The target is an NlpC/P60 domain-containing protein from Selenomonadaceae.

Target sequence: MEDIGKYIGITHKYAGADFDKCDCFGLVQLFYKEHGWSQSFDDGKPYPTEDEYAQPKYWRRLYEYLLRNFTEVDYKDLSFGDVVVFEINGCIHLGIYLEYGKLLAMEVPAVEGESKSTIYHRGMWTQCFKYGFRRNDA

Starting binder sequence: PTALERAKALLQQVKDSDLTEEEFKALGRQFAAIYKEFYHANPGNEAADGTFEELYQVLEQMMETFKQKNAGDESIDFNAILMGILYDMMSN

In silico complex, binder last:
Amino acid sequence: MEDIGKYIGITHKYAGADFDKCDCFGLVQLFYKEHGWSQSFDDGKPYPTEDEYAQPKYWRRLYEYLLRNFTEVDYKDLSFGDVVVFEINGCIHLGIYLEYGKLLAMEVPAVEGESKSTIYHRGMWTQCFKYGFRRNDA
Amino acid sequence: PTALERAKALLQQVKDSDLTEEEFKALGRQFAAIYKEFYHANPGNEAADGTFEELYQVLEQMMETFKQKNAGDESIDFNAILMGILYDMMSN
């Protein structure tokens, strides 16, 4: 399996998408860029403001984009690189499915400057699973 | 003792006792602490993957045992208890 270690411990920063800092959306974009996958996450609208980013309305916008532009996959069919949407404590989060039930994600709760990217293992996030999405250029 | 031995001791307490909801939640907090301690010692370490799996299985058994012993008590929201433990585990 590929060395995933470089994606662990990246500090949370609103609108970040690099190895120095990222938000949950930025982590997914970084991972895709590093793998040469061309699937866009840009729905053609301005990046949400920091206030909007924390609101349920933003997650509905992201979900609708994923439904339109990705292929939905069931939990049992998840594979490397699939985007996972999970919900805990009333909040929606994103992660990238790796394999063997491991998920690359920003720590919950997302605390600016303190939370870091991490690996969630099978069991932790699977009870919180909502949707899986596969890129169309797979 | 290892993280897994410590977690199994919590499971044994759930099996051996008729715990109140608050007593069970206290064991849940101890489980989350054991899990997070192990995670911090083994971040992204593939050699530890089997232990993470076994730890989760212990939590499942703790929840099932507590649920079975308290199945008739409609005042207990078992899913909310599980979600609280998972949130604690995820919040490093």
């Amino acid at each position: 399996m590929e060395d995933i270690g470089k994606y662990i411990g990246i500090t949370h920063k609103y609108a970040g998408a690099d190895f120095d800092k990222c938000d949950c959306f930025g982590l997914v974009q970084l991972f895709y860029k590093e793998h040469g996958w061309s699937q866009s996450f840009d729905d053609g609208k301005p990046y949400p403001t920091e206030d909007e980013y924390a609101q349920p309305k933003y997650w509905r916008r992201l979900y609708e984009y994923l439904l339109r532009n990705f292929t939905e996959v069931d939990y049992k069919d998840l594979s490397f690189g699939d985007v996972v949407v999970f919900e805990i404590n009333g909040c929606i989060h994103l992660g990238i499915y790796l394999e063997y039930g491991k998920l690359l994600a920003m720590e919950v709760p997302a605390v600016e400057g303190e939370s870091k990217s991490t690996i969630y293992h099978r069991g932790m996030w699977t009870q919180c699973f909502k949707y899986g999405f596969r890129r169309n250029d797979a | 003792p290892t993280a897994l031995e410590r977690a199994k001791a919590l499971l044994q307490q759930v099996k051996d006792s008729d715990l109140t909801e608050e007593e069970f939640k206290a064991l849940g907090r101890q489980f989350a602490a054991i899990y997070k301690e192990f995670y911090h010692a083994n971040p992204g370490n593939e050699a530890a993957d089997g232990t993470f799996e076994e730890l989760y299985q212990v939590l499942e058994q703790m929840m099932e045992t507590f649920k079975q012993k308290n199945a008739g008590d409609e005042s207990i929201d078992f899913n909310a208890i599980l979600m609280g433990i998972l949130y604690d585990m995820m919040s490093n």

All structures and effects on binding described here are computed predictions, not measurements.

The first design makes two swaps in the binder, Y35T and S91V. Y35, on helix 2, rests on target M124, while S91, on helix 4, only grazes target V108 and P109. The pair is expected to reduce affinity, so the starting binder remains the parent. The variant cannot be placed reliably on the target. Threonine may be too short to cover M124 as the ring does, though either swap could be responsible.

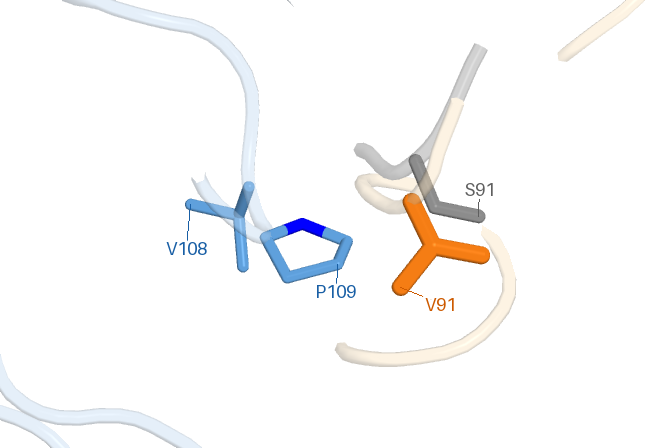
S91V beside target V108 and P109, with the old side chain in gray, the new one in orange and target residues in blue. Only one of the repeated predictions is pictured each time, with dashes for its possible hydrogen bonds; the text goes by what most predictions agree on, which may be fewer bonds.

Next come Y39E and M89W. On helix 2, Y39 hydrogen bonds to target T118 and the backbone of I119; on helix 4, M89 just brushes target M124. This design is predicted to bind far more tightly and becomes the parent. E39 now lies against target Y120, and W89 spreads over target Y120, M124 and W125. Binder F31 gains contact with target M124, and binder H40 meets and hydrogen bonds to target E107, while binder M90 loses target M124 and a backbone hydrogen bond to Y120. The broad indole plausibly buries this hydrophobic patch better than methionine, but the two swaps share the credit.

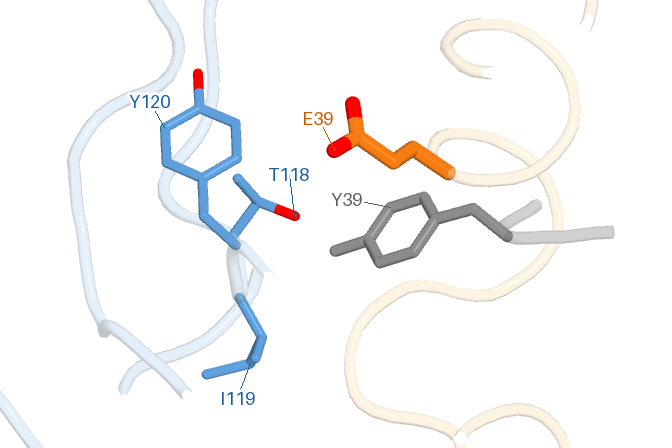
Y39E with target T118, I119 and Y120.

F52Y and L86F enlarge two interface residues. F52, on helix 3, sits against target H121, and L86, on helix 4, against target M124, Q127 and C128. Together the swaps are predicted to be very harmful, and neither is kept. Both new side chains retain their partners, but binder H40, Y87 and M90 lose packing against target E107, I88 and H93, respectively. Extra bulk in a snug region may loosen the fit elsewhere.

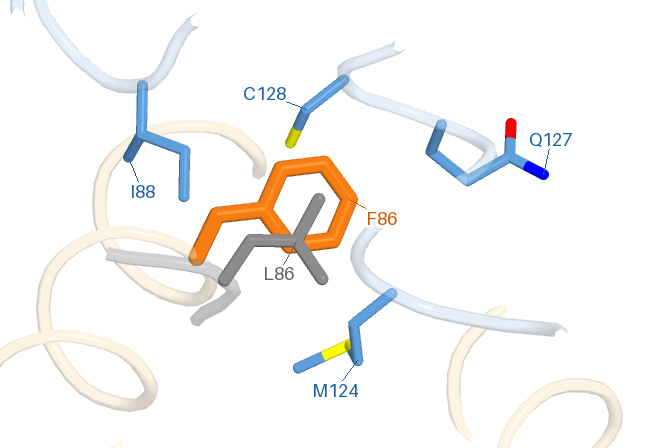
L86F among target I88, M124, Q127 and C128.

Another design combines E46G on helix 3 with L82E on helix 4. The old residues only skim the target, E46 at K102 and L82 at Q127. Predicted affinity falls sharply, and the parent stands. No dependable bound arrangement emerges. Such light contacts hardly explain the loss, although glycine could destabilize its helix, and a charge in place of leucine could upset the binder's own packing.

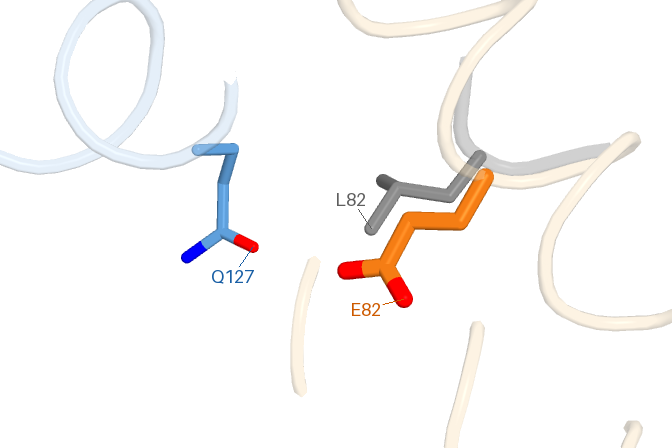
L82E laid onto the parent's pose, near target Q127.

F31L and Y87H alter two aromatics: F31 on helix 2, which touches target M124, and Y87 on helix 4, which leans on target I88 and N89. The result is predicted to bind far more weakly and is set aside. Its position on the target is uncertain. Both replacements are smaller and histidine is more polar, so reduced hydrophobic coverage is a reasonable guess.

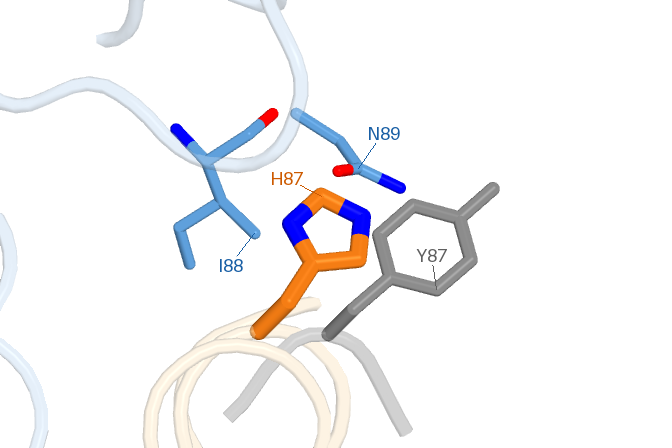
Y87H laid onto the parent's pose, with target I88 and N89.

K36H is tried with M90D. K36, on helix 2, makes glancing contact with target E107, V108 and Y120, whereas M90, on helix 4, nestles among target F86, I88, H93 and V108. The combination is expected to reduce affinity greatly and is dropped. There is no trustworthy model of the new contacts. Putting a short, charged aspartate in a largely nonpolar pocket is probably costly, though K36H may contribute.

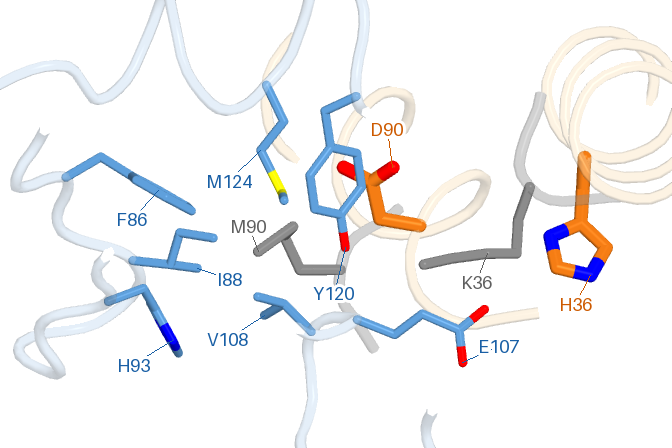
M90D and K36H with target F86, I88, H93, E107, V108 and Y120.

The next design pairs Q12E with E39Y, restoring the original tyrosine. Q12, on helix 1, has no lasting contact with the target, and E39 lies against target Y120. Much weaker binding is predicted, so the parent keeps E39. E12 stays off the interface, while Y39 regains its hydrogen bonds to target T118 and I119 and touches H121. The binder shifts, however, parting its F31 from target M124 and its H40 from target E107. Those contacts appeared along with E39, suggesting that tyrosine favors a poorer seating despite its hydrogen bonds.

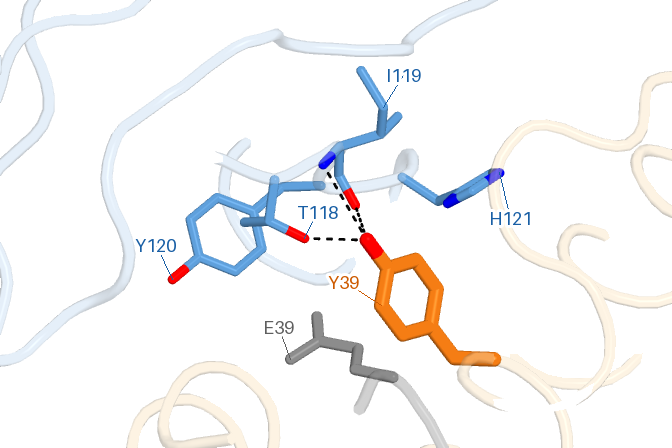
E39Y with target T118, I119, Y120 and H121.

F52Y and Y56Q change successive turns of helix 3. F52 contacts target H121, while Y56 covers target G123, M124 and Q127 and hydrogen bonds to that glutamine. These swaps are predicted to be strongly harmful and are not carried forward. The modelled complex is too uncertain to read. Glutamine can still form hydrogen bonds but lacks tyrosine's flat ring, and the added hydroxyl at position 52 may also fit poorly.

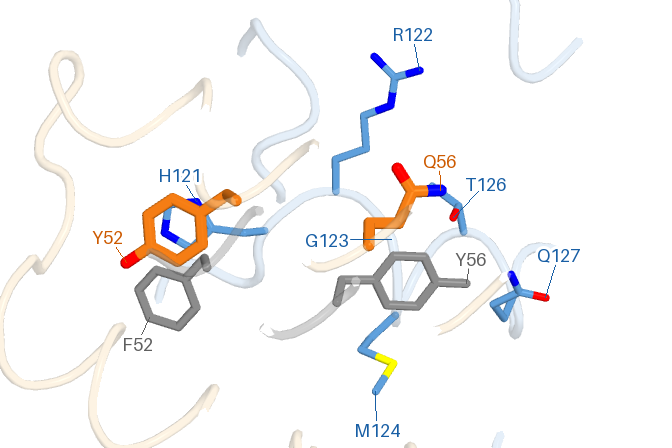
Y56Q and F52Y facing target H121, R122, G123, M124, T126 and Q127.

P43V and E53D follow. P43, in the loop between helices 2 and 3, scarcely reaches target I8 and T118, and E53, on helix 3, forms a salt bridge with target R122. The pair is expected to enhance affinity, and this design becomes the parent. V43 settles against target I8, and the shorter D53 preserves the salt bridge. Binder W89 also picks up target I88, while binder H40 loses its packing against target E107 but keeps the hydrogen bond. Added nonpolar contact could explain the gain, although neither swap is tested alone.

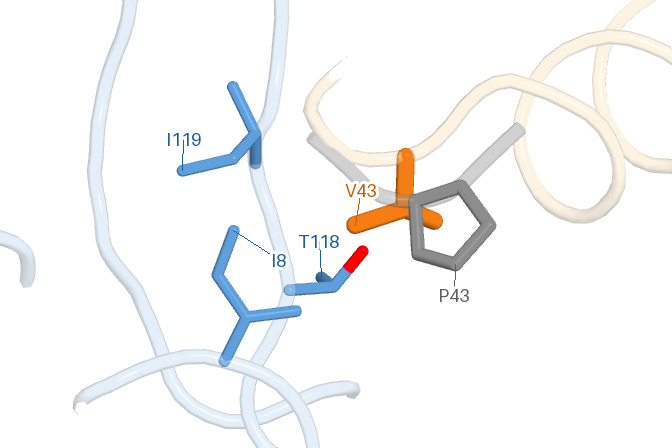
P43V near target I8, T118 and I119.

R29K is combined with W89M. R29, on helix 2, makes no consistent target contact, while W89 spans target I88, Y120, M124 and W125. This design is predicted to bind more weakly, leaving the parent in place. K29 likewise has no steady partner, and M89 reaches only target M124. Binder F31, E39 and H40 also lose their contacts with target M124, Y120 and E107, so the indole may both fill its patch and help seat helix 2.

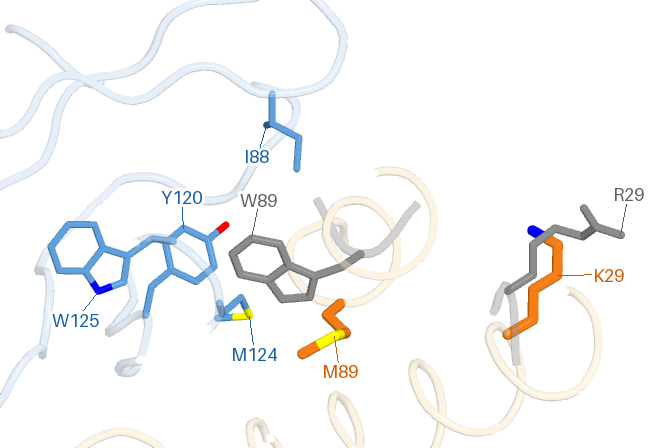
W89M and R29K, with target I88, Y120, M124 and W125.

Another design joins G44F to F52Y. G44, in the binder's loop, is just within reach of target I8 and I119, and F52 rests on target H121. A large drop in affinity is predicted, and both swaps are discarded. F44 meets target I8, Y52 stays on target H121, and binder Y35 and E39 gain hydrogen bonds. Against that, binder H40 loses its bond to target E107 and binder W89 leaves target I88. The contacts do not clearly explain so large a loss, but F52Y has now fared badly with three different partners, which casts suspicion on its hydroxyl.

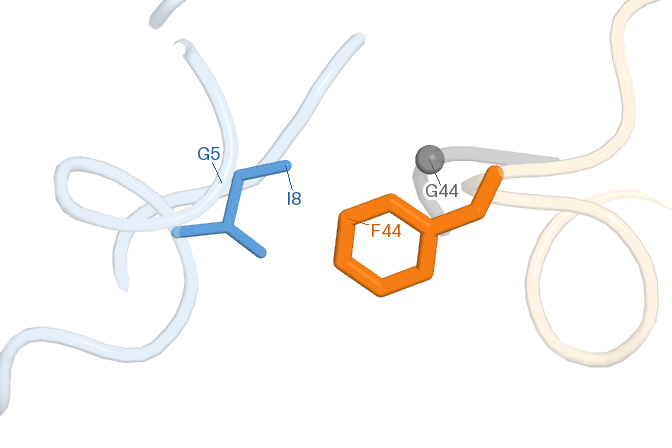
G44F beside target G5 and I8.

E39Q and E46Y each remove a negative charge from the binder. E39 touches target Y120, and E46 lightly brushes target K102. The swaps are expected to reduce affinity substantially, so the parent is unchanged. Q39 hydrogen bonds to target T118 and the I119 backbone, Y46 bonds to target E99 and lies on K102, and binder W89 loses target I88. Glutamine takes up the same bonds as tyrosine at position 39, hinting again that they are no substitute for glutamate's fit, though Y46 could share the blame.

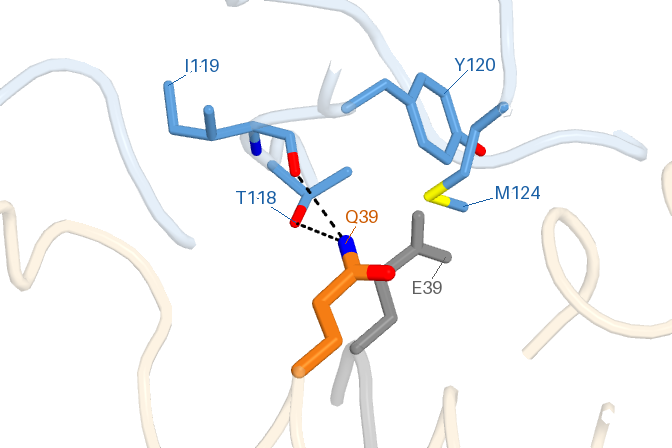
E39Q with target T118, I119, Y120 and M124.

D49E comes with W89V. On helix 3, D49 forms a salt bridge with target K102, while W89 covers target I88, Y120, M124 and W125. The variant is predicted to bind much more weakly and is not kept. E49 touches target K102 and hydrogen bonds to H121, but the salt bridge is gone, and V89 contacts only target M124. The longer acid may overshoot its partner, and valine is probably too small for the patch.

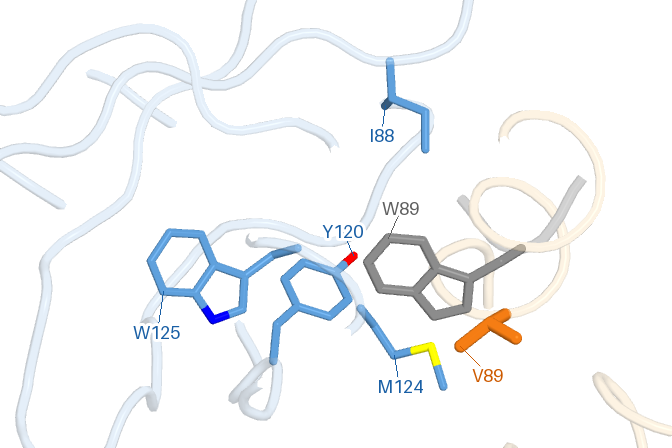
W89V against target I88, Y120, M124 and W125.

In the next design the swaps are V43K and L82F. V43 sits on target I8, and L82 is at the fringe of target Q127. They are predicted to be very harmful, and the parent stays. F82 makes fuller contact with target Q127, but K43 leaves target I8 and only grazes E107 and T118. The binder moves, taking its F31 and Y35 off target M124 and its E39 off target Y120. Either the lost loop contact or the added bulk could be tipping helix 2 away.

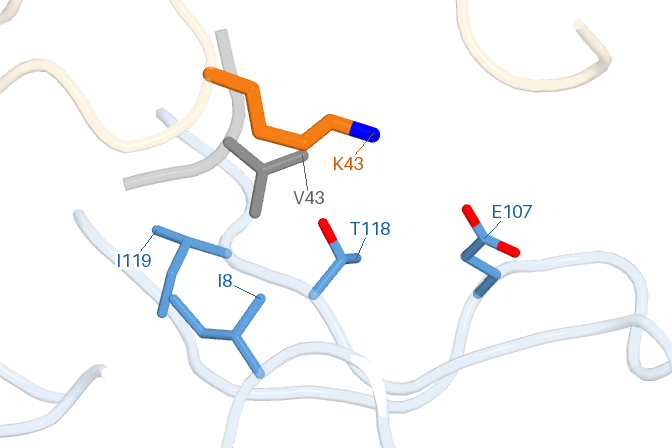
V43K with target I8, E107, T118 and I119.

E39R reverses the charge next to target Y120, and F78H changes a helix 4 residue with no regular target contact. This pair is expected to reduce affinity and is left behind. R39 keeps target Y120 and adds a salt bridge to E107 and a hydrogen bond to T118. Meanwhile binder L59 loses target M124, and binder W89 loses target I88 and W125. The new polar contacts seem not to repay the lost hydrophobic packing, though H78 might also affect the fold.

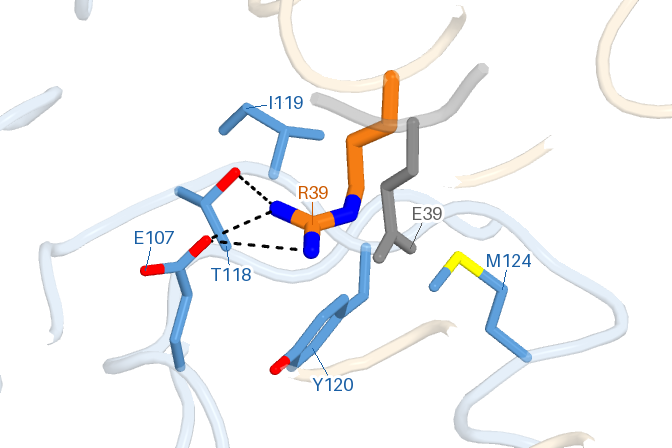
E39R among target E107, T118, I119, Y120 and M124.

E39D shortens the binder side chain that meets target Y120, while V43F enlarges the one on target I8. Binding is predicted to be far weaker, and neither swap is adopted. The variant finds no convincing placement. Aspartate may fall short of the target's tyrosine, or phenylalanine may crowd the space that valine occupies.

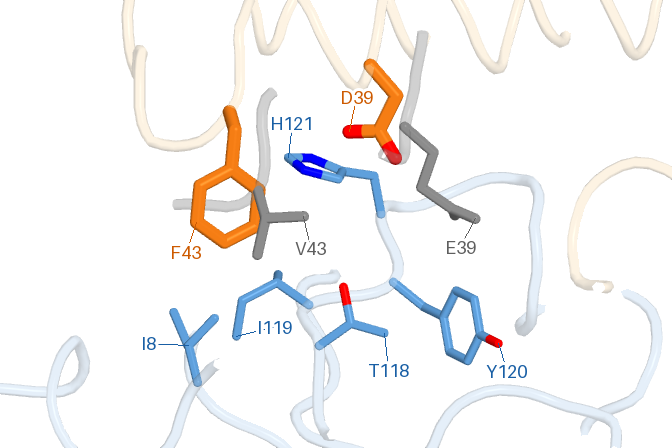
V43F and E39D with target I8, T118, I119, Y120 and H121.

D88L and W89M change neighbors on helix 4. D88 has no persistent target contact, and W89 lies across target I88, Y120, M124 and W125. The design is expected to reduce affinity greatly, so the parent is retained. L88 gains no steady partner, M89 holds only target M124, and binder F31, E39 and H40 lose the same contacts as with the earlier W89M. The repeat points to the missing indole. The steeper fall may reflect D88L, but the contacts do not show why.

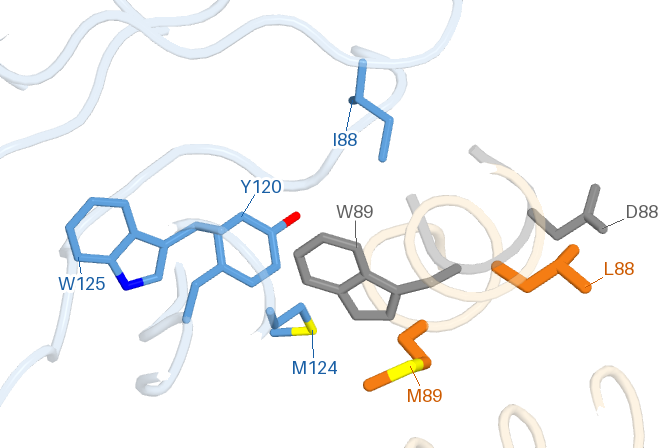
W89M and D88L, with target I88, Y120, M124 and W125.

The best design overall carries Y39E, P43V, E53D and M89W. It has a confidently modelled interface and is predicted to bind far more tightly than the starting binder.

Final binder sequence: PTALERAKALLQQVKDSDLTEEEFKALGRQFAAIYKEFEHANVGNEAADGTFDELYQVLEQMMETFKQKNAGDESIDFNAILMGILYDWMSN

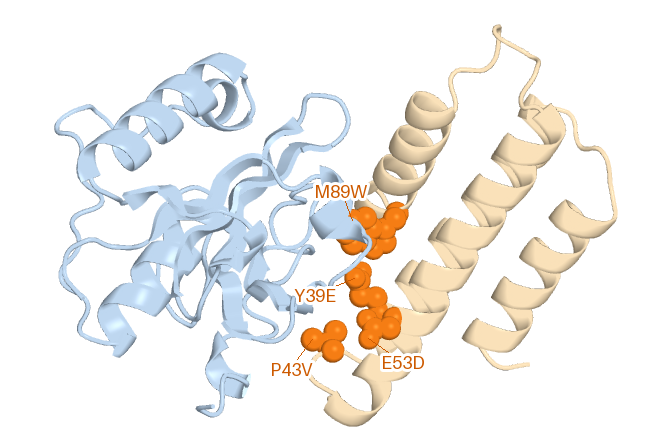
The final complex, with the target in pale blue, the binder in pale orange and side chains that differ from the start as orange spheres.

The predictions favor a binder that surrounds target M124 with large nonpolar side chains, here F31, Y35, Y56, L59, L86 and W89. Tryptophan at position 89 also reaches target I88, Y120 and W125, which methionine and valine miss. Beside it, binder M90 supplies a flexible hydrophobic chain for target F86, I88, H93 and V108, and binder Y87 lays a ring over target I88 and N89.

Around this center, the favored binder has glutamate at 39 against target Y120, a compact valine at 43 on target I8, and phenylalanine at 52 on target H121. Its acids D49 and D53 pair with target K102 and R122, and its H40 and Y56 hydrogen bond to target E107 and Q127.

Because the swaps all come in pairs, preferences at single positions are inferences. With that caution, the predictions argue against shrinking the interface aromatics, placing a charge at binder position 43, 82 or 90, enlarging 52 or 86, or replacing E39. They do not favor extra hydrogen bonds or salt bridges that come at the expense of hydrophobic packing on target M124, I88 and W125.